# Reading the FlaF surface: a nanobody, one change at a time

The surface covered here is made mostly of helices. It has a greasy center of leucines, a tyrosine beside them, and a rim where glutamine, arginine and lysine offer polar and charged handles. It belongs to FlaF, a regulatory protein of flagellar biosynthesis from Hyphomicrobiales, and the binder is a nanobody, a single antibody domain. Every pose and every ranking below comes out of a computer model; nothing has been measured at the bench.

Target, FlaF: MRSAAQAYKNVSRQTSSPRELEASLLLQAAARLQAVQENWDSDNGARAKLDDALLYNRKLWSVFVGDMADASHPMPRELRQNFLNIGLFVMNHTVTVMSNPQPERLGSLININREIAAGLLGRA

Starting nanobody: EVQLVESGGGLVQPGGSLRLSCAASDYTFSDYNMGWYRQAPGKGREFVAAIDDDGITSYADSVKGRFTISRDNSKNTVYLQMNSLRAEDTAVYYCAALDVDSDFKEYWGQGTQVTVSS

Co-folded model of the target and the binder:
Amino acid sequence: MRSAAQAYKNVSRQTSSPRELEASLLLQAAARLQAVQENWDSDNGARAKLDDALLYNRKLWSVFVGDMADASHPMPRELRQNFLNIGLFVMNHTVTVMSNPQPERLGSLININREIAAGLLGRA
Amino acid sequence: EVQLVESGGGLVQPGGSLRLSCAASDYTFSDYNMGWYRQAPGKGREFVAAIDDDGITSYADSVKGRFTISRDNSKNTVYLQMNSLRAEDTAVYYCAALDVDSDFKEYWGQGTQVTVSS
């Protein structure tokens, strides 16, 4: 979990290209998750909002994983593998949170998205 | 196909304000994530602000507190209110729509020029 996020930071520094659209999508997904985390006890449809935010983030990461799984992708093989490992964690953790929701379990997803977005924008 | 038309750009003094609009042609506008991006001469396109179908917003650090994104689904329009403008905000501003259900397929407008002149 924490080591997956650290691996992505290292990959981002190596590529050094800003990826503004991808970063914006990661930040948006993190914002949706944070809104759920901050309003956890409000009881105004919180479970539906949690599921929507988790599925949004999973959908985004499935697109990223699909892109990185393509052997013709210009990113070096080791960097693609690190990206795929982070995506695998995101997919598995999403299932875990959906089956046993707790607000602190969103933290790793939020942090991963923000750290990767910062790396894509060249700010990490 | 979604067509996006930006308007509201222009010349403004530092510290001034502008409001950009982006009108969308598609009846499914309410399902899209909408965003603003900008490109200064000789630079890559930079993320500015986004608003999703639920109204959740996000901003680049460089514009937080100065810019506000909003949407009016009844008019198929997204807005960018830009306050406290600075010379570094000079760019062509592009509206983008992202179809989450089509793997975040992206649609772009033609852009509107914003010039902040000291």

Residues are numbered sequentially along each chain. On the target, Leu21, Leu25, Leu27 and Leu60 form the greasy part, with Tyr56 alongside. Gln28, Arg32 and Lys59 supply the polar and charged handles.

In the starting model, the nanobody's CDR2 loop works the Gln28 and Arg32 side through Asp52, Asp53, Asp54, Ile56 and Ser58. Its CDR3 loop covers the leucines and Tyr56 with Leu98, Val100 and Phe104, while Asp101 forms a salt bridge with Lys59. Asn33 in CDR1 meets Tyr56. The framework adds Tyr37 and Phe47, near target residues Glu20 and Ser24. This design is the first reference.

## Phenylalanine in place of Asp52, glutamate in place of Asp53, alanine in place of Ile56

This CDR2 triple mutant is computed to be strongly unfavorable, and the reference stands. In the reference, Asp52 hydrogen-bonds to target Gln28 and forms a salt bridge with Arg32, which Asp53 also engages. Ile56 lies against Ala31 and Arg32. The mutant yields no pose that can be trusted, so its new contacts are unknown. Phenylalanine cannot pair with arginine's positive charge as aspartate does, which may contribute, but the three changes cannot be separated here.

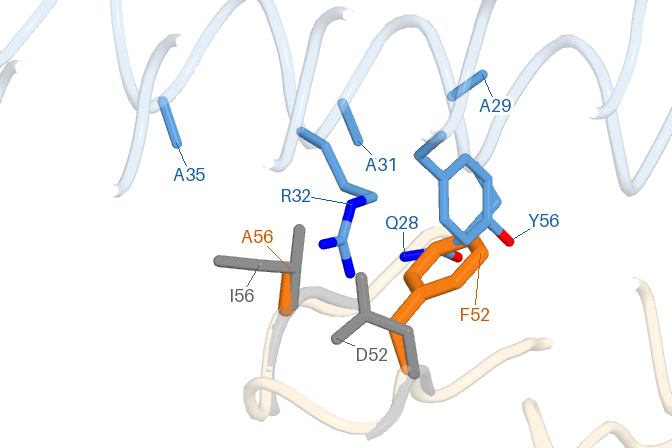
Phenylalanine in place of Asp52 and alanine in place of Ile56, laid onto the earlier design's pose, near target Gln28, Ala31 and Arg32; old side chains are gray, new ones orange and the target's residues blue. Each close-up shows one of several predicted models, with close polar atoms joined by dashes; the description keeps to bonds found in a majority of the models.

## Lysine in place of Ala50

Lysine at this CDR2 position ranks far lower than alanine, so Ala50 stays. The alanine only grazes target Gln28, in a spot close to Leu25 and Leu27. With lysine, the model no longer settles on a reliable pose. A likely reason is size: a long, charged side chain has to fit where a very small one sat.

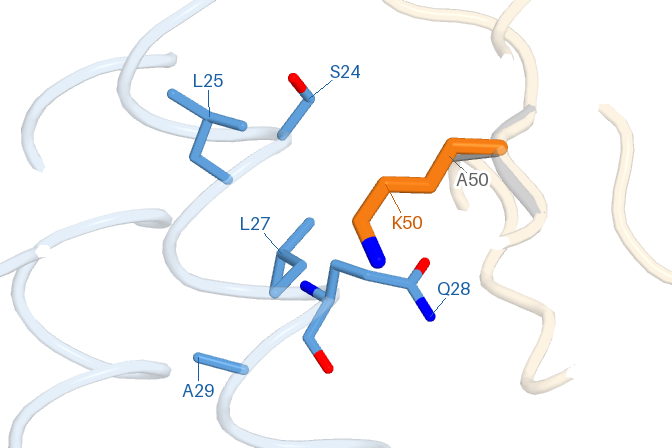
Lysine in place of Ala50, laid onto the earlier design's pose, near target Leu25, Leu27 and Gln28.

## Alanine in place of Ser58

Taking the hydroxyl off this CDR2 residue leaves the ranking about level, and the reference is kept. Ser58 hydrogen-bonds to target Gln28; Ala58 loses that bond and rests against Leu27 instead. The modest greasy contact may roughly offset the lost polar one.

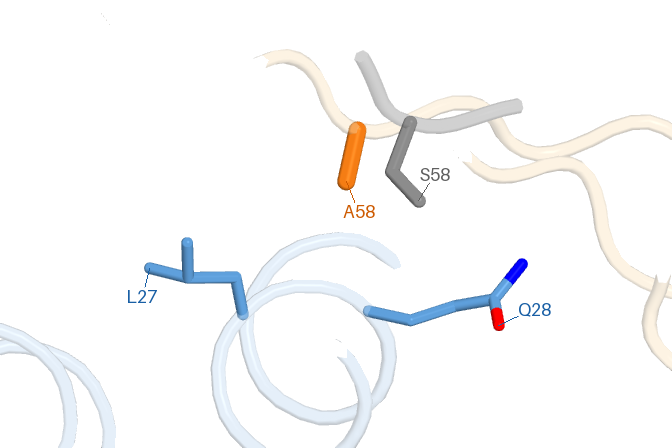
Alanine in place of Ser58, near target Leu27 and Gln28.

## Leucine in place of Ile51, phenylalanine in place of Asp103, tyrosine in place of Phe104

Together, these changes in CDR2 and CDR3 are computed to be very unfavorable, and none is carried forward. In the reference, Ile51 has only a light touch on target Gln28 and Asp103 sits against Val63. Phe104 is much more deeply involved, lying among Leu25, Tyr56, Lys59, Leu60 and Val63. The predicted pose is unreliable once all three are altered. Tyrosine would bring a polar hydroxyl into Phe104's largely greasy surroundings, a plausible cost, though the blame cannot be assigned to one change.

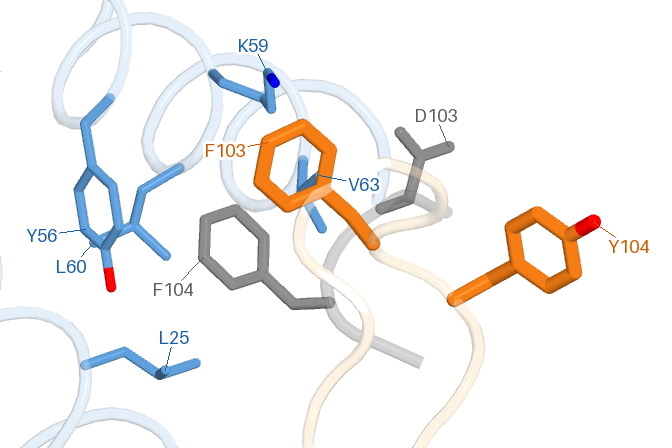
Tyrosine in place of Phe104 and phenylalanine in place of Asp103, laid onto the earlier design's pose, near target Leu25, Tyr56, Leu60 and Val63.

## Asparagine in place of Ile56

On its own, this CDR2 change ranks far lower, and Ile56 remains. The isoleucine's side chain lies against target Ala31 and Arg32, while its backbone hydrogen-bonds to Gln28. The asparagine mutant has no dependable pose. Asparagine is polar where isoleucine is greasy, so it probably makes a poorer neighbor for Ala31.

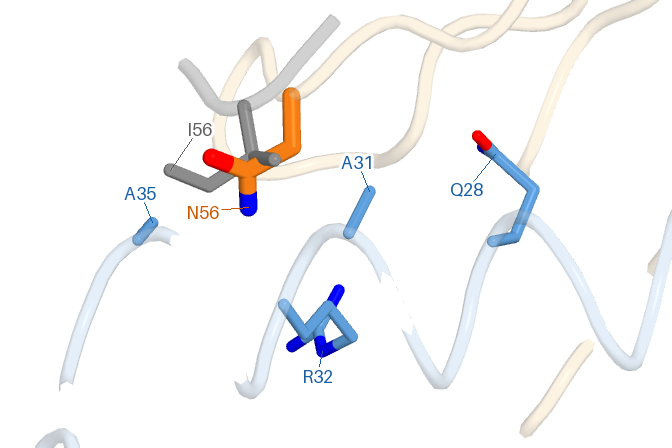
Asparagine in place of Ile56, near target Gln28, Ala31 and Arg32.

## Isoleucine in place of Asn33

This CDR1 mutant ranks higher and becomes the new reference. Asn33 both touches target Tyr56 and hydrogen-bonds to it; Ile33 gives up the bond but keeps the touch. The gain is therefore not a matter of adding contacts. Perhaps the larger side chain simply fills the space beside the tyrosine better.

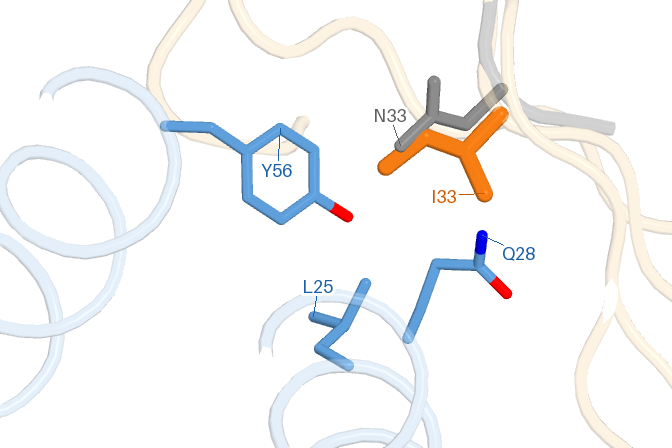
Isoleucine in place of Asn33, near target Leu25, Gln28 and Tyr56.

## Leucine in place of Ile33, serine in place of Ala50, threonine in place of Asp54

The combination is computed to be favorable, and all three changes enter the reference. Leu33 now lies against target Gln28 rather than Tyr56. Ser50 gains a hydrogen bond to Gln28, while Ser58 loses its own. Thr54 gives up Asp54's salt bridge with Arg32 and makes only slight contact there. That loss may be tolerable because Asp52 and Asp53 still supply negative charge, and Asp54 had crowded its like charge against Asp52. Which change matters most is unresolved.

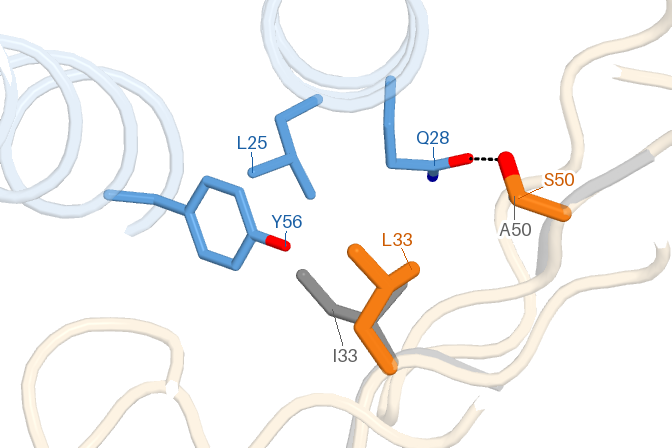
Leucine in place of Ile33 and serine in place of Ala50, near target Leu25, Gln28 and Tyr56.

## Tyrosine in place of Asp52

This single CDR2 change ranks far lower, leaving the reference untouched. Asp52 hydrogen-bonds to target Gln28 and pairs with Arg32; with tyrosine there, the model finds no convincing pose. Tyrosine is bulky and carries no negative charge for the arginine, which likely explains much of the drop.

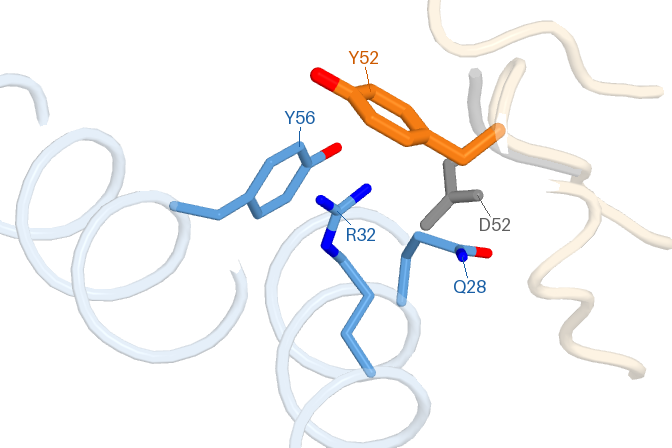
Tyrosine in place of Asp52, laid onto the earlier design's pose, near target Gln28, Arg32 and Tyr56.

## Proline in place of Thr57, phenylalanine in place of Glu106

The pair, one change in CDR2 and one in CDR3, is computed to be highly unfavorable, and both are dropped. Thr57 brushes target Gln28 and Ala31, and Glu106 sits against Leu21. Neither contact is extensive, yet the mutant has no trustworthy pose. Proline stiffens the backbone and may disturb the loop, but this test does not separate it from the phenylalanine.

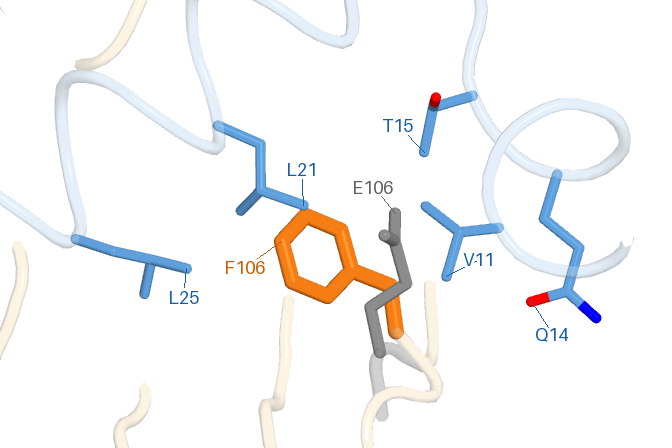
Phenylalanine in place of Glu106, laid onto the earlier design's pose, near target Thr15, Leu21 and Leu25.

## Leucine in place of Thr54, aspartate in place of Leu98

This double mutant ranks far lower, and the reference holds. Here the model does give contacts. Leu54, in CDR2, lies against target Arg32, more than Thr54 managed. In CDR3, Asp98 keeps the touch on Leu25 but loses the one on Leu21. A negative charge facing leucines is a probable burden, although the two changes were made together.

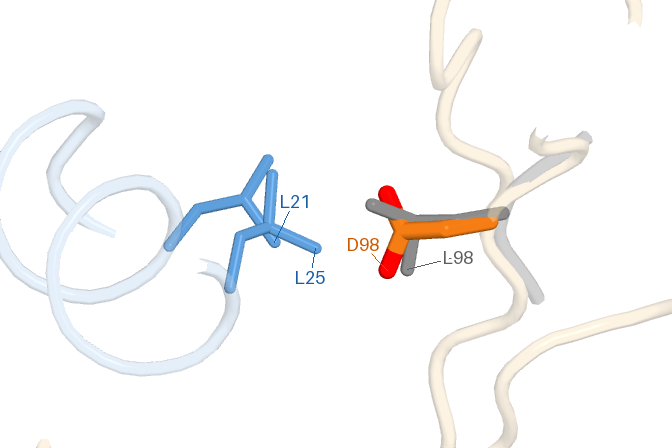
Aspartate in place of Leu98, near target Leu21 and Leu25.

## Valine in place of Thr57

Valine here comes out about even with threonine, and Thr57 is retained. Both side chains only skim target Gln28 and Ala31. They are also similar in size, so the small difference in polarity seems to matter little at this edge of CDR2.

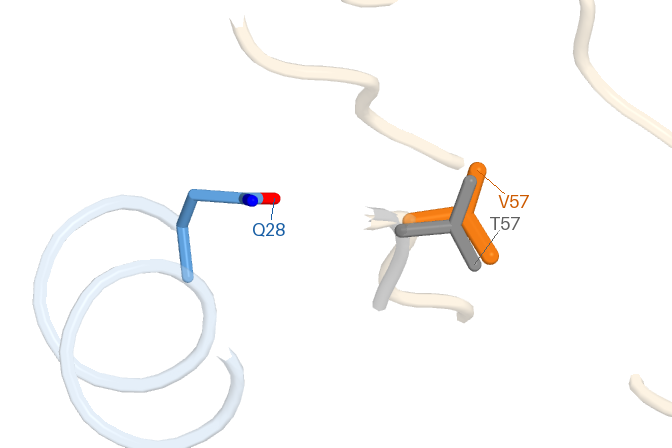
Valine in place of Thr57, near target Gln28.

## Tyrosine in place of Asp52, isoleucine in place of Thr54, asparagine in place of Ser58

This CDR2 trio is computed to be very unfavorable and is not kept. Asp52 again gives up its place beside target Gln28 and Arg32, Thr54 had only a faint contact with Arg32, and Ser58 rests against Gln28. No credible pose emerges. Tyr52 alone already ranks far lower against this same reference, so it may account for much of the result; the other two remain unjudged.

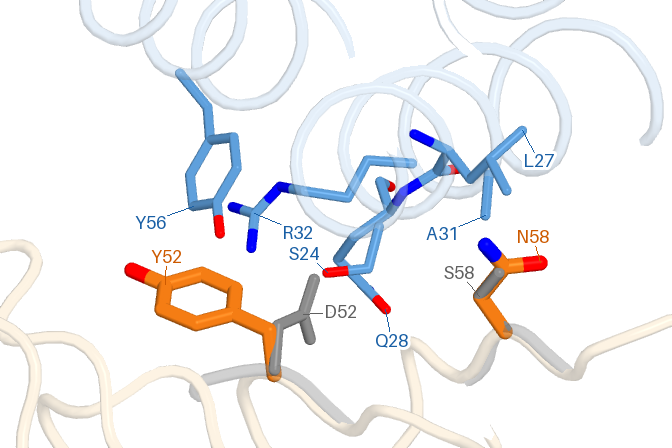
Tyrosine in place of Asp52 and asparagine in place of Ser58, laid onto the earlier design's pose, near target Leu27, Gln28 and Arg32.

## Glutamine in place of Leu33

The CDR1 glutamine ranks higher and joins the reference. Gln33 keeps Leu33's contact with target Gln28 and adds a hydrogen bond to Tyr56. Elsewhere, the binder's Asp61 gains a salt bridge with Arg123, while Leu98 lets go of Leu25. Glutamine probably suits the site by being long enough to cover it and polar enough to bond with the tyrosine.

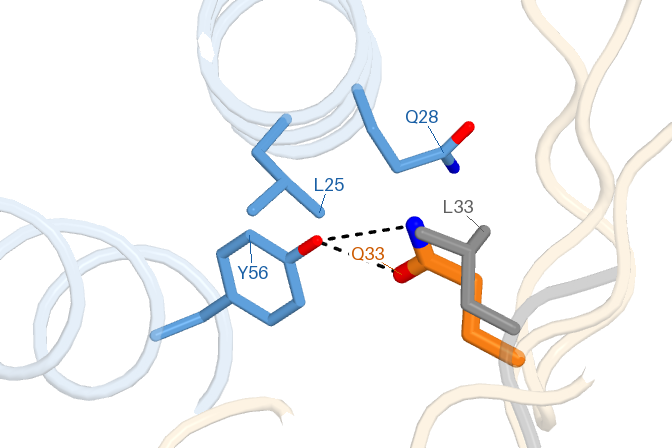
Glutamine in place of Leu33, near target Leu25, Gln28 and Tyr56.

## Aspartate in place of Val100, aspartate in place of Glu106

These two CDR3 changes together rank lower, so both original residues stay. Val100 lies against target Tyr56. Asp100 loses that contact, though its backbone hydrogen-bonds to Lys59. Asp106 sits against Leu21, which Glu106 only grazed. A charged side chain is likely a poorer partner than valine for the tyrosine ring, but the pair is not separated.

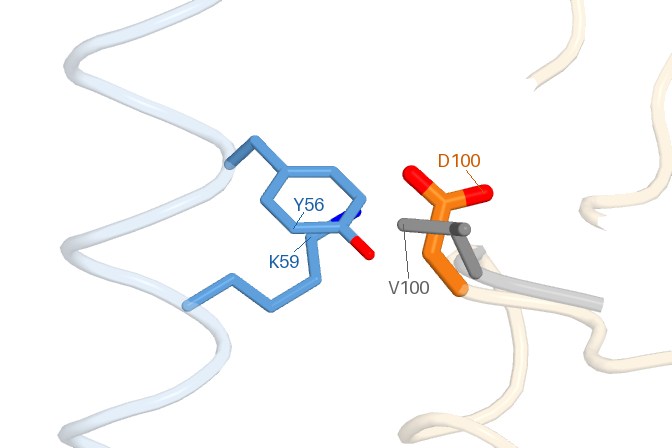
Aspartate in place of Val100, near target Tyr56 and Lys59.

## Isoleucine in place of Leu98, serine in place of Glu106

This CDR3 pair is computed to be favorable, and both changes are carried forward. Ile98 lies against target Leu25, where Leu98 had lain against Leu21. Ser106 grazes Leu21 just as Glu106 did. One greasy contact replaces another, so the contacts do not really explain the gain.

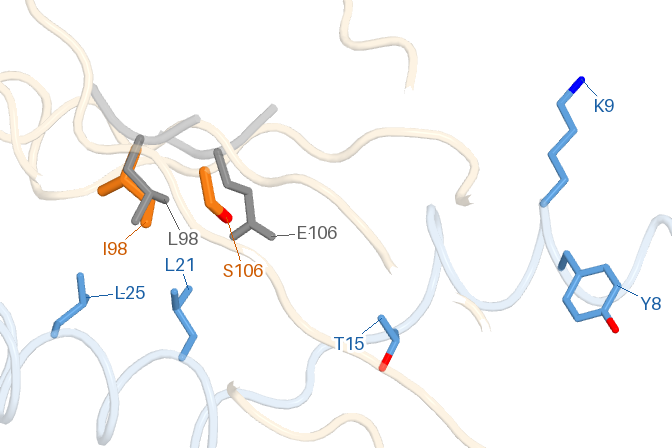
Isoleucine in place of Leu98 and serine in place of Glu106, near target Leu21 and Leu25.

## The best design

This last mutant is the best of the series and ranks far higher than the starting nanobody. It differs from the start by Gln33, Ser50, Thr54, Ile98 and Ser106.

Final nanobody: EVQLVESGGGLVQPGGSLRLSCAASDYTFSDYQMGWYRQAPGKGREFVASIDDTGITSYADSVKGRFTISRDNSKNTVYLQMNSLRAEDTAVYYCAAIDVDSDFKSYWGQGTQVTVSS

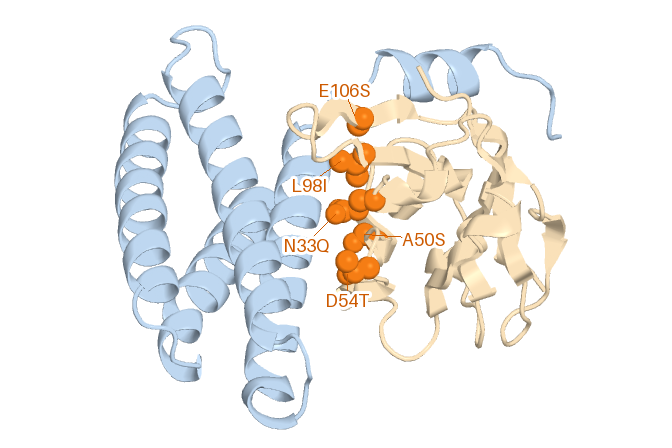
The whole final complex, with the target in pale blue, the nanobody in pale orange, and the side chains that differ from the start as orange spheres.

## What this target wants from a binder

The predictions favor a negative charge facing target Arg32. Asp52 is the clearest case, since tyrosine alone there ranks far lower. Asp53 shares the role, but was altered only in company. Position 54 can apparently give up its charge, at least alongside other changes.

Beside Gln28, position 56 favors a greasy isoleucine over asparagine. Position 50 favors something small: lysine fares badly, and serine appears in a better-ranked combination. Positions 57 and 58 tolerate small swaps, valine and alanine respectively.

Near Tyr56, position 33 favors more reach than asparagine offers, and glutamine, which adds a hydrogen bond, ranks best of those tried.

Against the leucines, the predictions favor greasy side chains at 98 and 100 and an intact Phe104, though every change at these positions came with another. Serine at 106 is acceptable in the best design, but its own effect is unknown.

What to avoid, then, is bulk or lost charge at 52, a long charged chain at 50, a polar residue at 56 and, more tentatively, negative charge facing the leucines or Tyr56.